User: The target is a bacterial nucleotidyltransferase domain-containing protein, and the binder is a nanobody.

Target sequence: MYGLLDKDLEYILKGLSKFLQIEKALIFGSRAIGNYKKGSDIDLTIVGSEINDNILRELYDYLNEVCPIPYFFDLLHYENISNEKLKKHIDDYGKIIYNR

Starting nanobody: QVQLVESGGGLVQPGGSLRLSCAASGFIRLSGIMNWVRQPPGKGLEWVSGIDSSGGFTTYADSVEGRFTIIRDNDKKMVYLQMTSLKTEDTAVYYCAKDKANTGTTSDDPDAYDSEGQGTQVTVSS

How does this design sit on the target?

Model: The structures and binding changes here all come from computation, with nothing measured in a lab. Numbering is sequential along each chain, rather than by an antibody scheme.

The binder's Arg29 forms a salt bridge with target Asp41 and rests on Phe72, while binder Ile33 lies against target Leu76. Binder Asp52, Ser53 and Ser54 face an acidic patch formed by the target's Asp41, Asp43 and Asp74, with Ser54 also hydrogen-bonding to target Ser30. Binder Phe57 leans on the target's helical Lys85, Leu86 and His89, and binder Asp62 and Glu65 pair with that lysine. The binder's residues 102 to 104 run along the target between Asp74 and Asn83. This design is the current lead.

User: What happens with arginine in place of the binder's Ser54 and tryptophan in place of Phe57?

Model: Predicted affinity falls sharply. Ser54 hydrogen-bonds to target Ser30 and Asp43, and Phe57 fits against a target helix. Larger side chains may crowd either site, but the mutant has no reliably modelled position to confirm that.

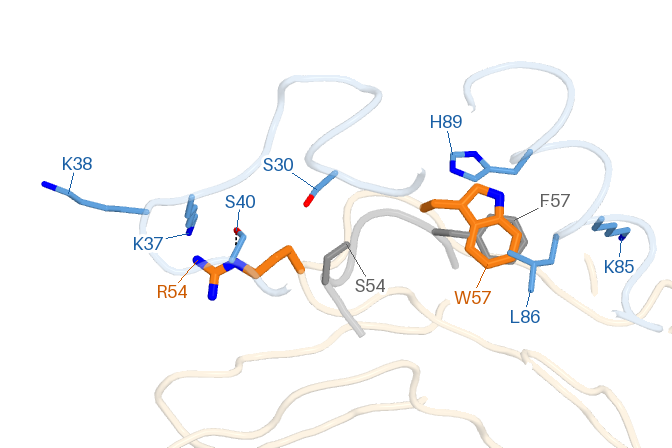
Arginine in place of Ser54 and tryptophan in place of Phe57, with old side chains gray, new ones orange, and target residues including Ser30, Lys85 and His89 blue. These views use one predicted model apiece and draw its polar contacts as dashes; some don't hold up in repeat predictions, and the text doesn't count them.

User: And leucine in place of Gly32, serine in place of Asp52 and tryptophan in place of Ser53?

Model: The set is predicted to be strongly deleterious, and no convincing binding arrangement emerges. Ser53 sits against target Asp41 and Asp74, where tryptophan may be too bulky, though its effect cannot be separated from the others.

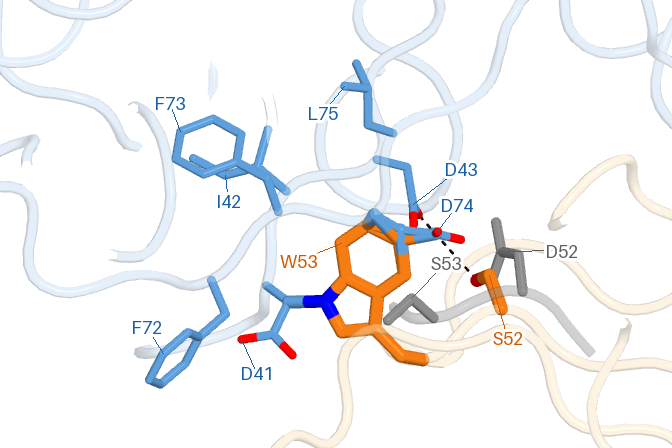
Tryptophan in place of Ser53 and serine in place of Asp52, with target Asp41, Asp43 and Asp74.

User: What about histidine in place of Asp52 with asparagine in place of Ser54?

Model: Predicted affinity decreases greatly. The original residues meet target Asp43, so changing them together may disturb a close fit there. The mutant's placement is too uncertain to describe new contacts.

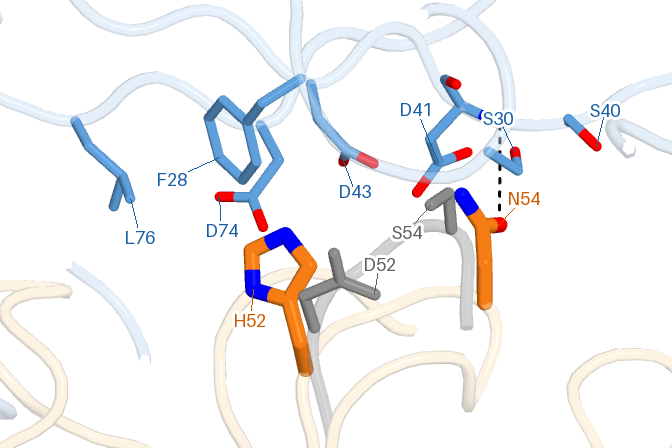
Histidine in place of Asp52 and asparagine in place of Ser54, with target Phe28, Ser30 and Asp43.

User: How about histidine in place of Ser53 and threonine in place of Phe57?

Model: This pair is predicted to be highly deleterious. It may sacrifice the serine's hydrogen bond to target Asp41 and the ring's broad contact with the target helix, but the modelled complex is too doubtful to tell.

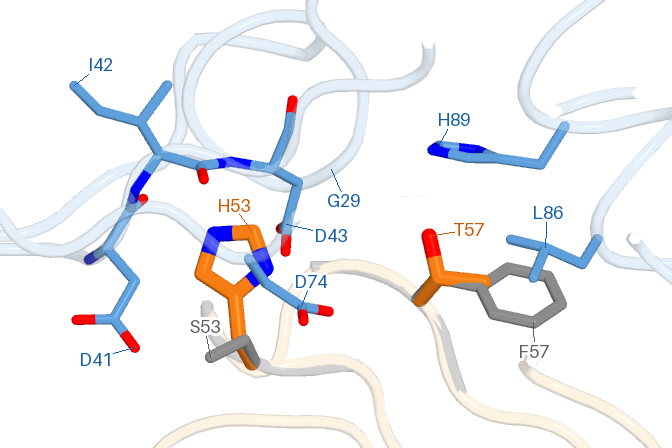
Histidine in place of Ser53 and threonine in place of Phe57, overlaid on the earlier pose with target Asp41, Leu86 and His89.

User: What does leucine in place of Asp52 do?

Model: Predicted affinity rises, and this mutant becomes the current lead. Aspartate puts a negative charge beside target Asp43, whereas leucine nestles against the target's Phe28, Asp43 and Leu86. Relieving repulsion and covering hydrophobic surface probably outweigh the losses: binder Ser54's backbone hydrogen bond to target Asp43, and binder Asn102's contact with target Leu76.

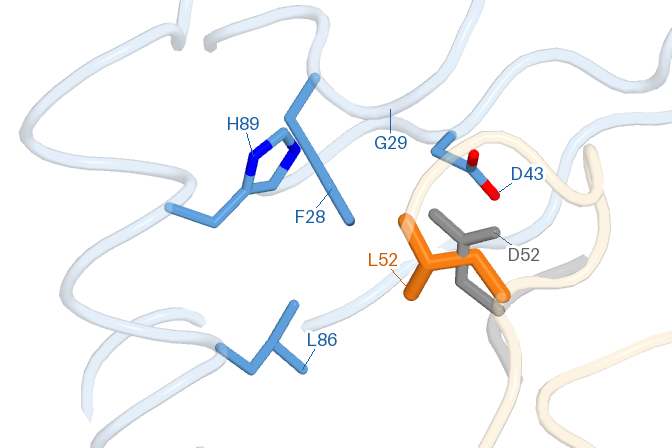
Leucine in place of Asp52, with target Phe28, Asp43 and Leu86.

User: What of arginine in place of Ser31, alanine in place of the binder's Ile33 and isoleucine in place of Gly56?

Model: Predicted affinity falls steeply, with no dependable pose. In the current lead, Ser31 touches target Phe72, Ile33 covers target Leu76, and Gly56 skims the surface around target Ser30. Lost hydrophobic contact or added bulk could be responsible.

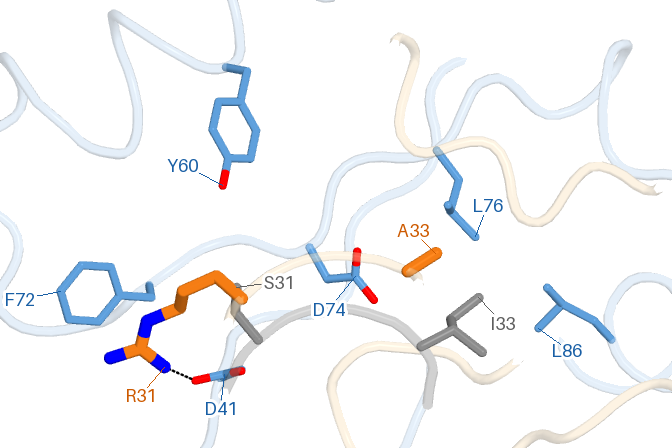
Arginine in place of Ser31 and alanine in place of binder Ile33, with target Phe72 and Leu76.

User: And proline in place of Leu52, asparagine in place of Gly56 and arginine in place of Phe57?

Model: Together they are predicted to be severely deleterious. The mutant cannot be placed with confidence. Leu52 and Phe57 share the hydrophobic surface around target Leu86, which a backbone-constraining proline and a charged arginine plausibly suit less well.

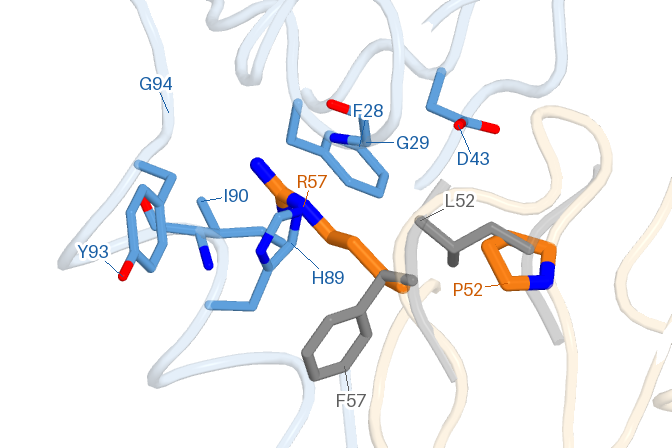
Proline in place of Leu52 and arginine in place of Phe57, overlaid on the earlier pose with target Phe28, Asp43 and His89.

User: How does serine in place of Leu52 fare alongside serine in place of Thr105?

Model: Predicted affinity decreases. Ser52 hydrogen-bonds to target Asp43, as do the backbones of binder Ser53 and Ser54, but leucine's contacts with target Phe28 and Leu86 vanish. Binder position 105 only grazes target Ser82 either way. The added hydrogen bonds apparently do not repay the lost hydrophobic contact.

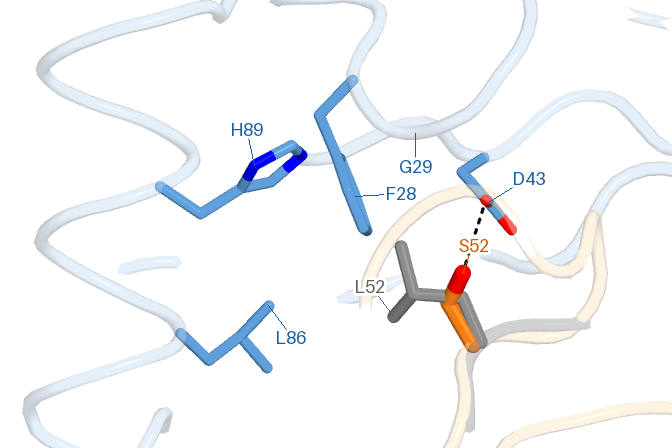
Serine in place of Leu52, with target Phe28, Asp43 and Leu86.

User: What about phenylalanine in place of Ala101, glycine in place of Asn102 and asparagine in place of Asp108?

Model: The combination is predicted to be beneficial and joins Leu52 in the current lead. Ala101 has no lasting contact, while Phe101 reaches the target's helical Leu56, Arg57 and Tyr60. Gly102 trades asparagine's hydrogen bonds to target Asp74 and Leu75 for a backbone pairing with His77. Binder position 108 stays out of contact, and Ser54 lets go of target Ser30. The ring may bury fresh surface while glycine lets the loop settle, but no substitution is isolated here.

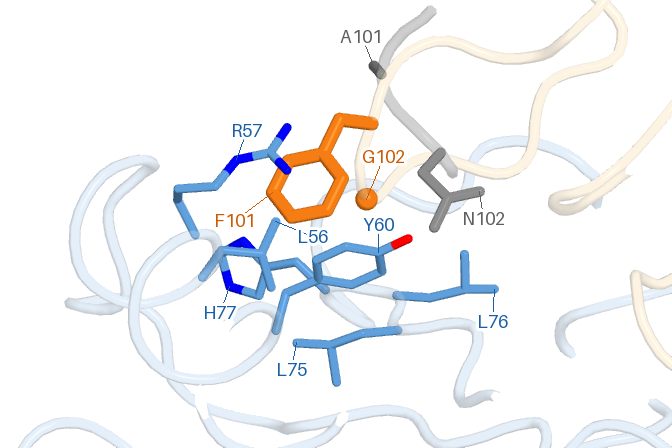
Phenylalanine in place of Ala101 and glycine in place of Asn102, with the old binder overlaid on the new pose beside target Leu56, Tyr60 and His77.

User: And serine in place of Gly32 with histidine in place of Gly56?

Model: Predicted affinity falls a long way. Ser32 loses glycine's faint contact with target Asp74, and His56 presses on target Ser30. Although binder Ser31 gains a hydrogen bond to target Tyr60, Leu52 and Ser54 stop resting on target Asp43 and Asp41, respectively. The added side chains may nudge the binder out of position.

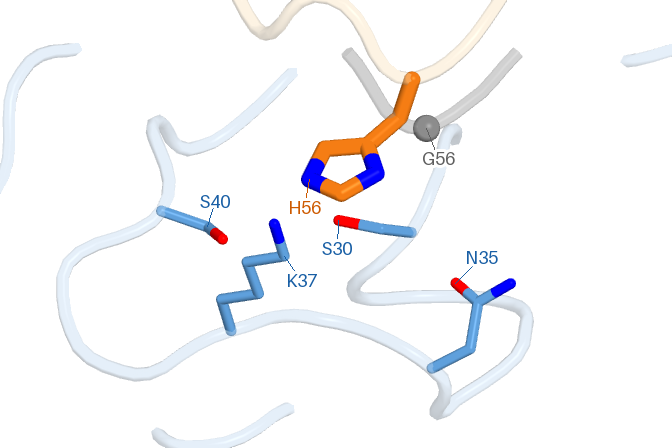
Histidine in place of Gly56, with target Ser30, Asn35 and Lys37.

User: What comes of isoleucine in place of Leu52 and serine in place of Thr106?

Model: Predicted affinity increases, making this the current lead. Ile52 keeps contact with target Phe28 and Asp43, though not Leu86, and Ser106 meets target Asn83 as threonine does. The backbones of binder Ser53 and Ser54 now hydrogen-bond to target Asp43, and binder Asn74 to target Asp41. Isoleucine's shape may let the loop seat more closely, though Ser106 could contribute.

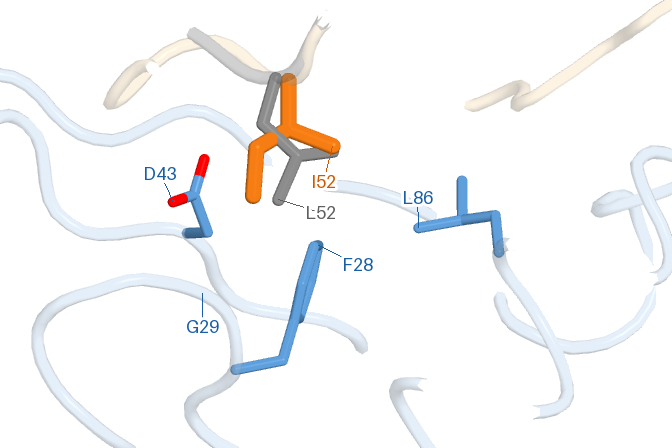
Isoleucine in place of Leu52, with target Phe28, Asp43 and Leu86.

User: How about isoleucine in place of Arg29 and methionine in place of Ile52?

Model: That mutant is predicted to be strongly deleterious. Ile29 keeps neither the salt bridge to target Asp41 nor the contact with Phe72. Met52 still reaches target Phe28, but the neighboring backbone bonds to target Asp43 disappear and binder Ile33 leaves target Leu76. New hydrogen bonds to target Asp74 seem insufficient, and either substitution could be at fault.

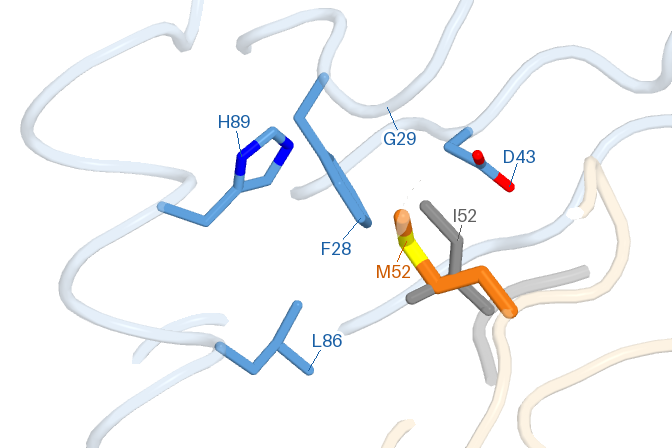
Methionine in place of Ile52, with target Phe28, Gly29 and Asp43.

User: What does tyrosine in place of Ser54 do?

Model: Predicted affinity decreases sharply. Serine tucks against target Asp41 and hydrogen-bonds to Asp43, whereas tyrosine merely brushes target Lys37 and Ser40. Binder Ser53 also rearranges, losing its bond to target Asp41. This lone substitution suggests that the site has no room for a large ring.

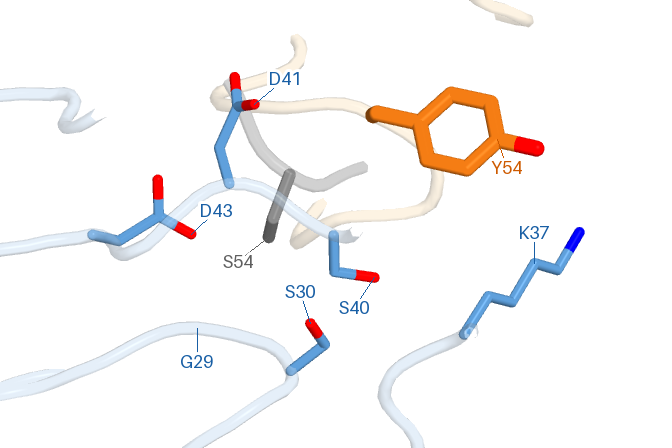
Tyrosine in place of Ser54, with target Lys37, Ser40, Asp41 and Asp43.

User: And isoleucine in place of Leu30?

Model: It is predicted to be neutral, so the current lead stays. Leucine only just reaches target Asp41 and isoleucine makes no persistent contact, so little seems to be at stake.

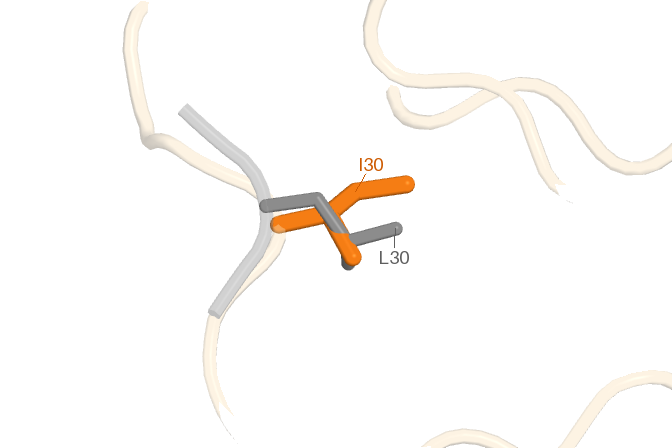
Isoleucine in place of Leu30, with no target residue near enough to draw.

User: What about phenylalanine in place of the binder's Ile33, aspartate in place of Ile52 and serine in place of Thr105?

Model: Predicted affinity falls heavily. Phe33 contacts target Leu86 instead of Leu76, Asp52 gives up target Phe28 and brings like charge beside Asp43, and Ser105 loses threonine's hydrogen bond to target Ser82. Repulsion is a likely contributor, given the earlier result for leucine in place of Asp52.

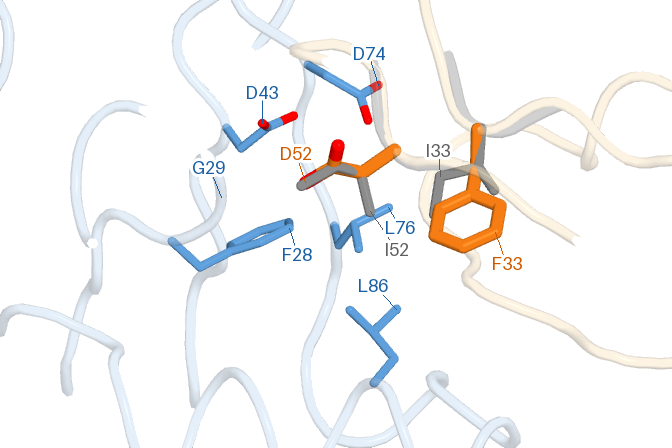
Aspartate in place of Ile52 and phenylalanine in place of binder Ile33, with target Asp43, Leu76 and Leu86.

User: How does proline in place of Ile28 fare with aspartate in place of Ile52?

Model: The pair is predicted to be very deleterious. Binder position 28 has no stable contact in either form, which casts suspicion on Asp52 beside target Asp43, although proline could alter its own loop. Binder Ser54 regains its bonding to target Ser30, while Thr59 loses a hydrogen bond to target Asn83.

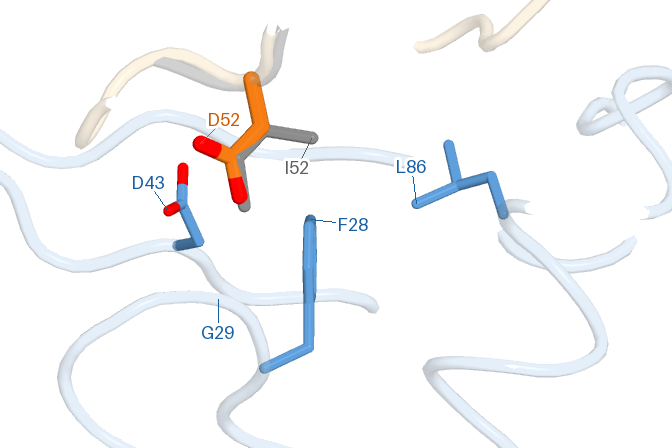
Aspartate in place of Ile52, with target Phe28 and Asp43.

User: What happens with asparagine in place of Ile52?

Model: There is a large decrease in predicted affinity. Asn52 hydrogen-bonds to target Asp43 but no longer lies against Phe28, and binder Asn74 loses its bond to target Asp41. Since asparagine is uncharged, avoiding repulsion appears insufficient: the site also seems to need hydrophobic contact.

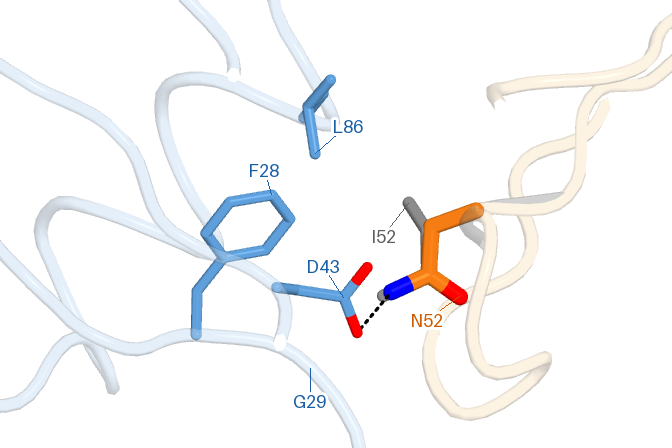
Asparagine in place of Ile52, with target Phe28 and Asp43.

User: And phenylalanine in place of the binder's Ile33, aspartate in place of Ile52 and asparagine in place of Gly102?

Model: Predicted affinity falls far below that of the current lead. Phe33 again swaps target Leu76 for Leu86, and Asp52 faces the negative charge of target Asp43. Asn102 loses the backbone pairing with target His77, and binder Gly104 loses its own with target Ser82. Each substitution may share in the loss.

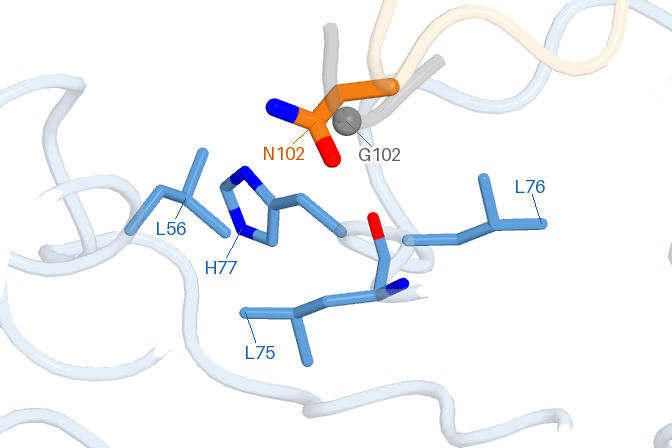
Asparagine in place of Gly102, with target Leu75, Leu76 and His77.

User: Which design comes out best, and what does this target want?

Model: The best carries Ile52, Phe101, Gly102, Ser106 and Asn108. Its predicted affinity is far above the starting design's, and its interface is confidently modelled.

Final sequence: QVQLVESGGGLVQPGGSLRLSCAASGFIRLSGIMNWVRQPPGKGLEWVSGIISSGGFTTYADSVEGRFTIIRDNDKKMVYLQMTSLKTEDTAVYYCAKDKFGTGTSSNDPDAYDSEGQGTQVTVSS

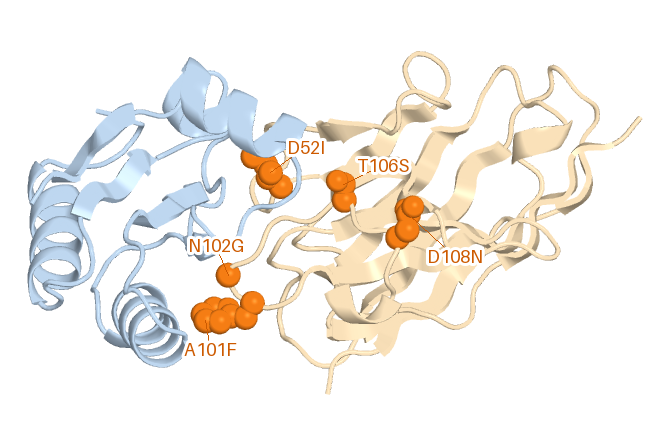
The final complex, with the target pale blue, the binder pale orange and side chains that differ from the start as orange spheres.

The predictions favor a branched hydrophobic side chain at binder position 52, against target Phe28 and Asp43, with isoleucine in the best design. Beside it, they favor small serines at 53 and 54 that hydrogen-bond to the target's acidic patch. An aromatic ring at 101 against the target's Leu56, Arg57 and Tyr60 is favored together with glycine at 102, whose backbone pairs with target His77.

On evidence from combined substitutions only, they also favor keeping positive Arg29 by target Asp41, aliphatic Ile33 on target Leu76, aromatic Phe57 by target His89, and the binder's glycines at 32 and 56. Acidic Asp62 and Glu65 pair with target Lys85, though no mutant tests them. The clearest predicted liabilities are an acidic or polar residue at binder position 52 and a bulky one at 54.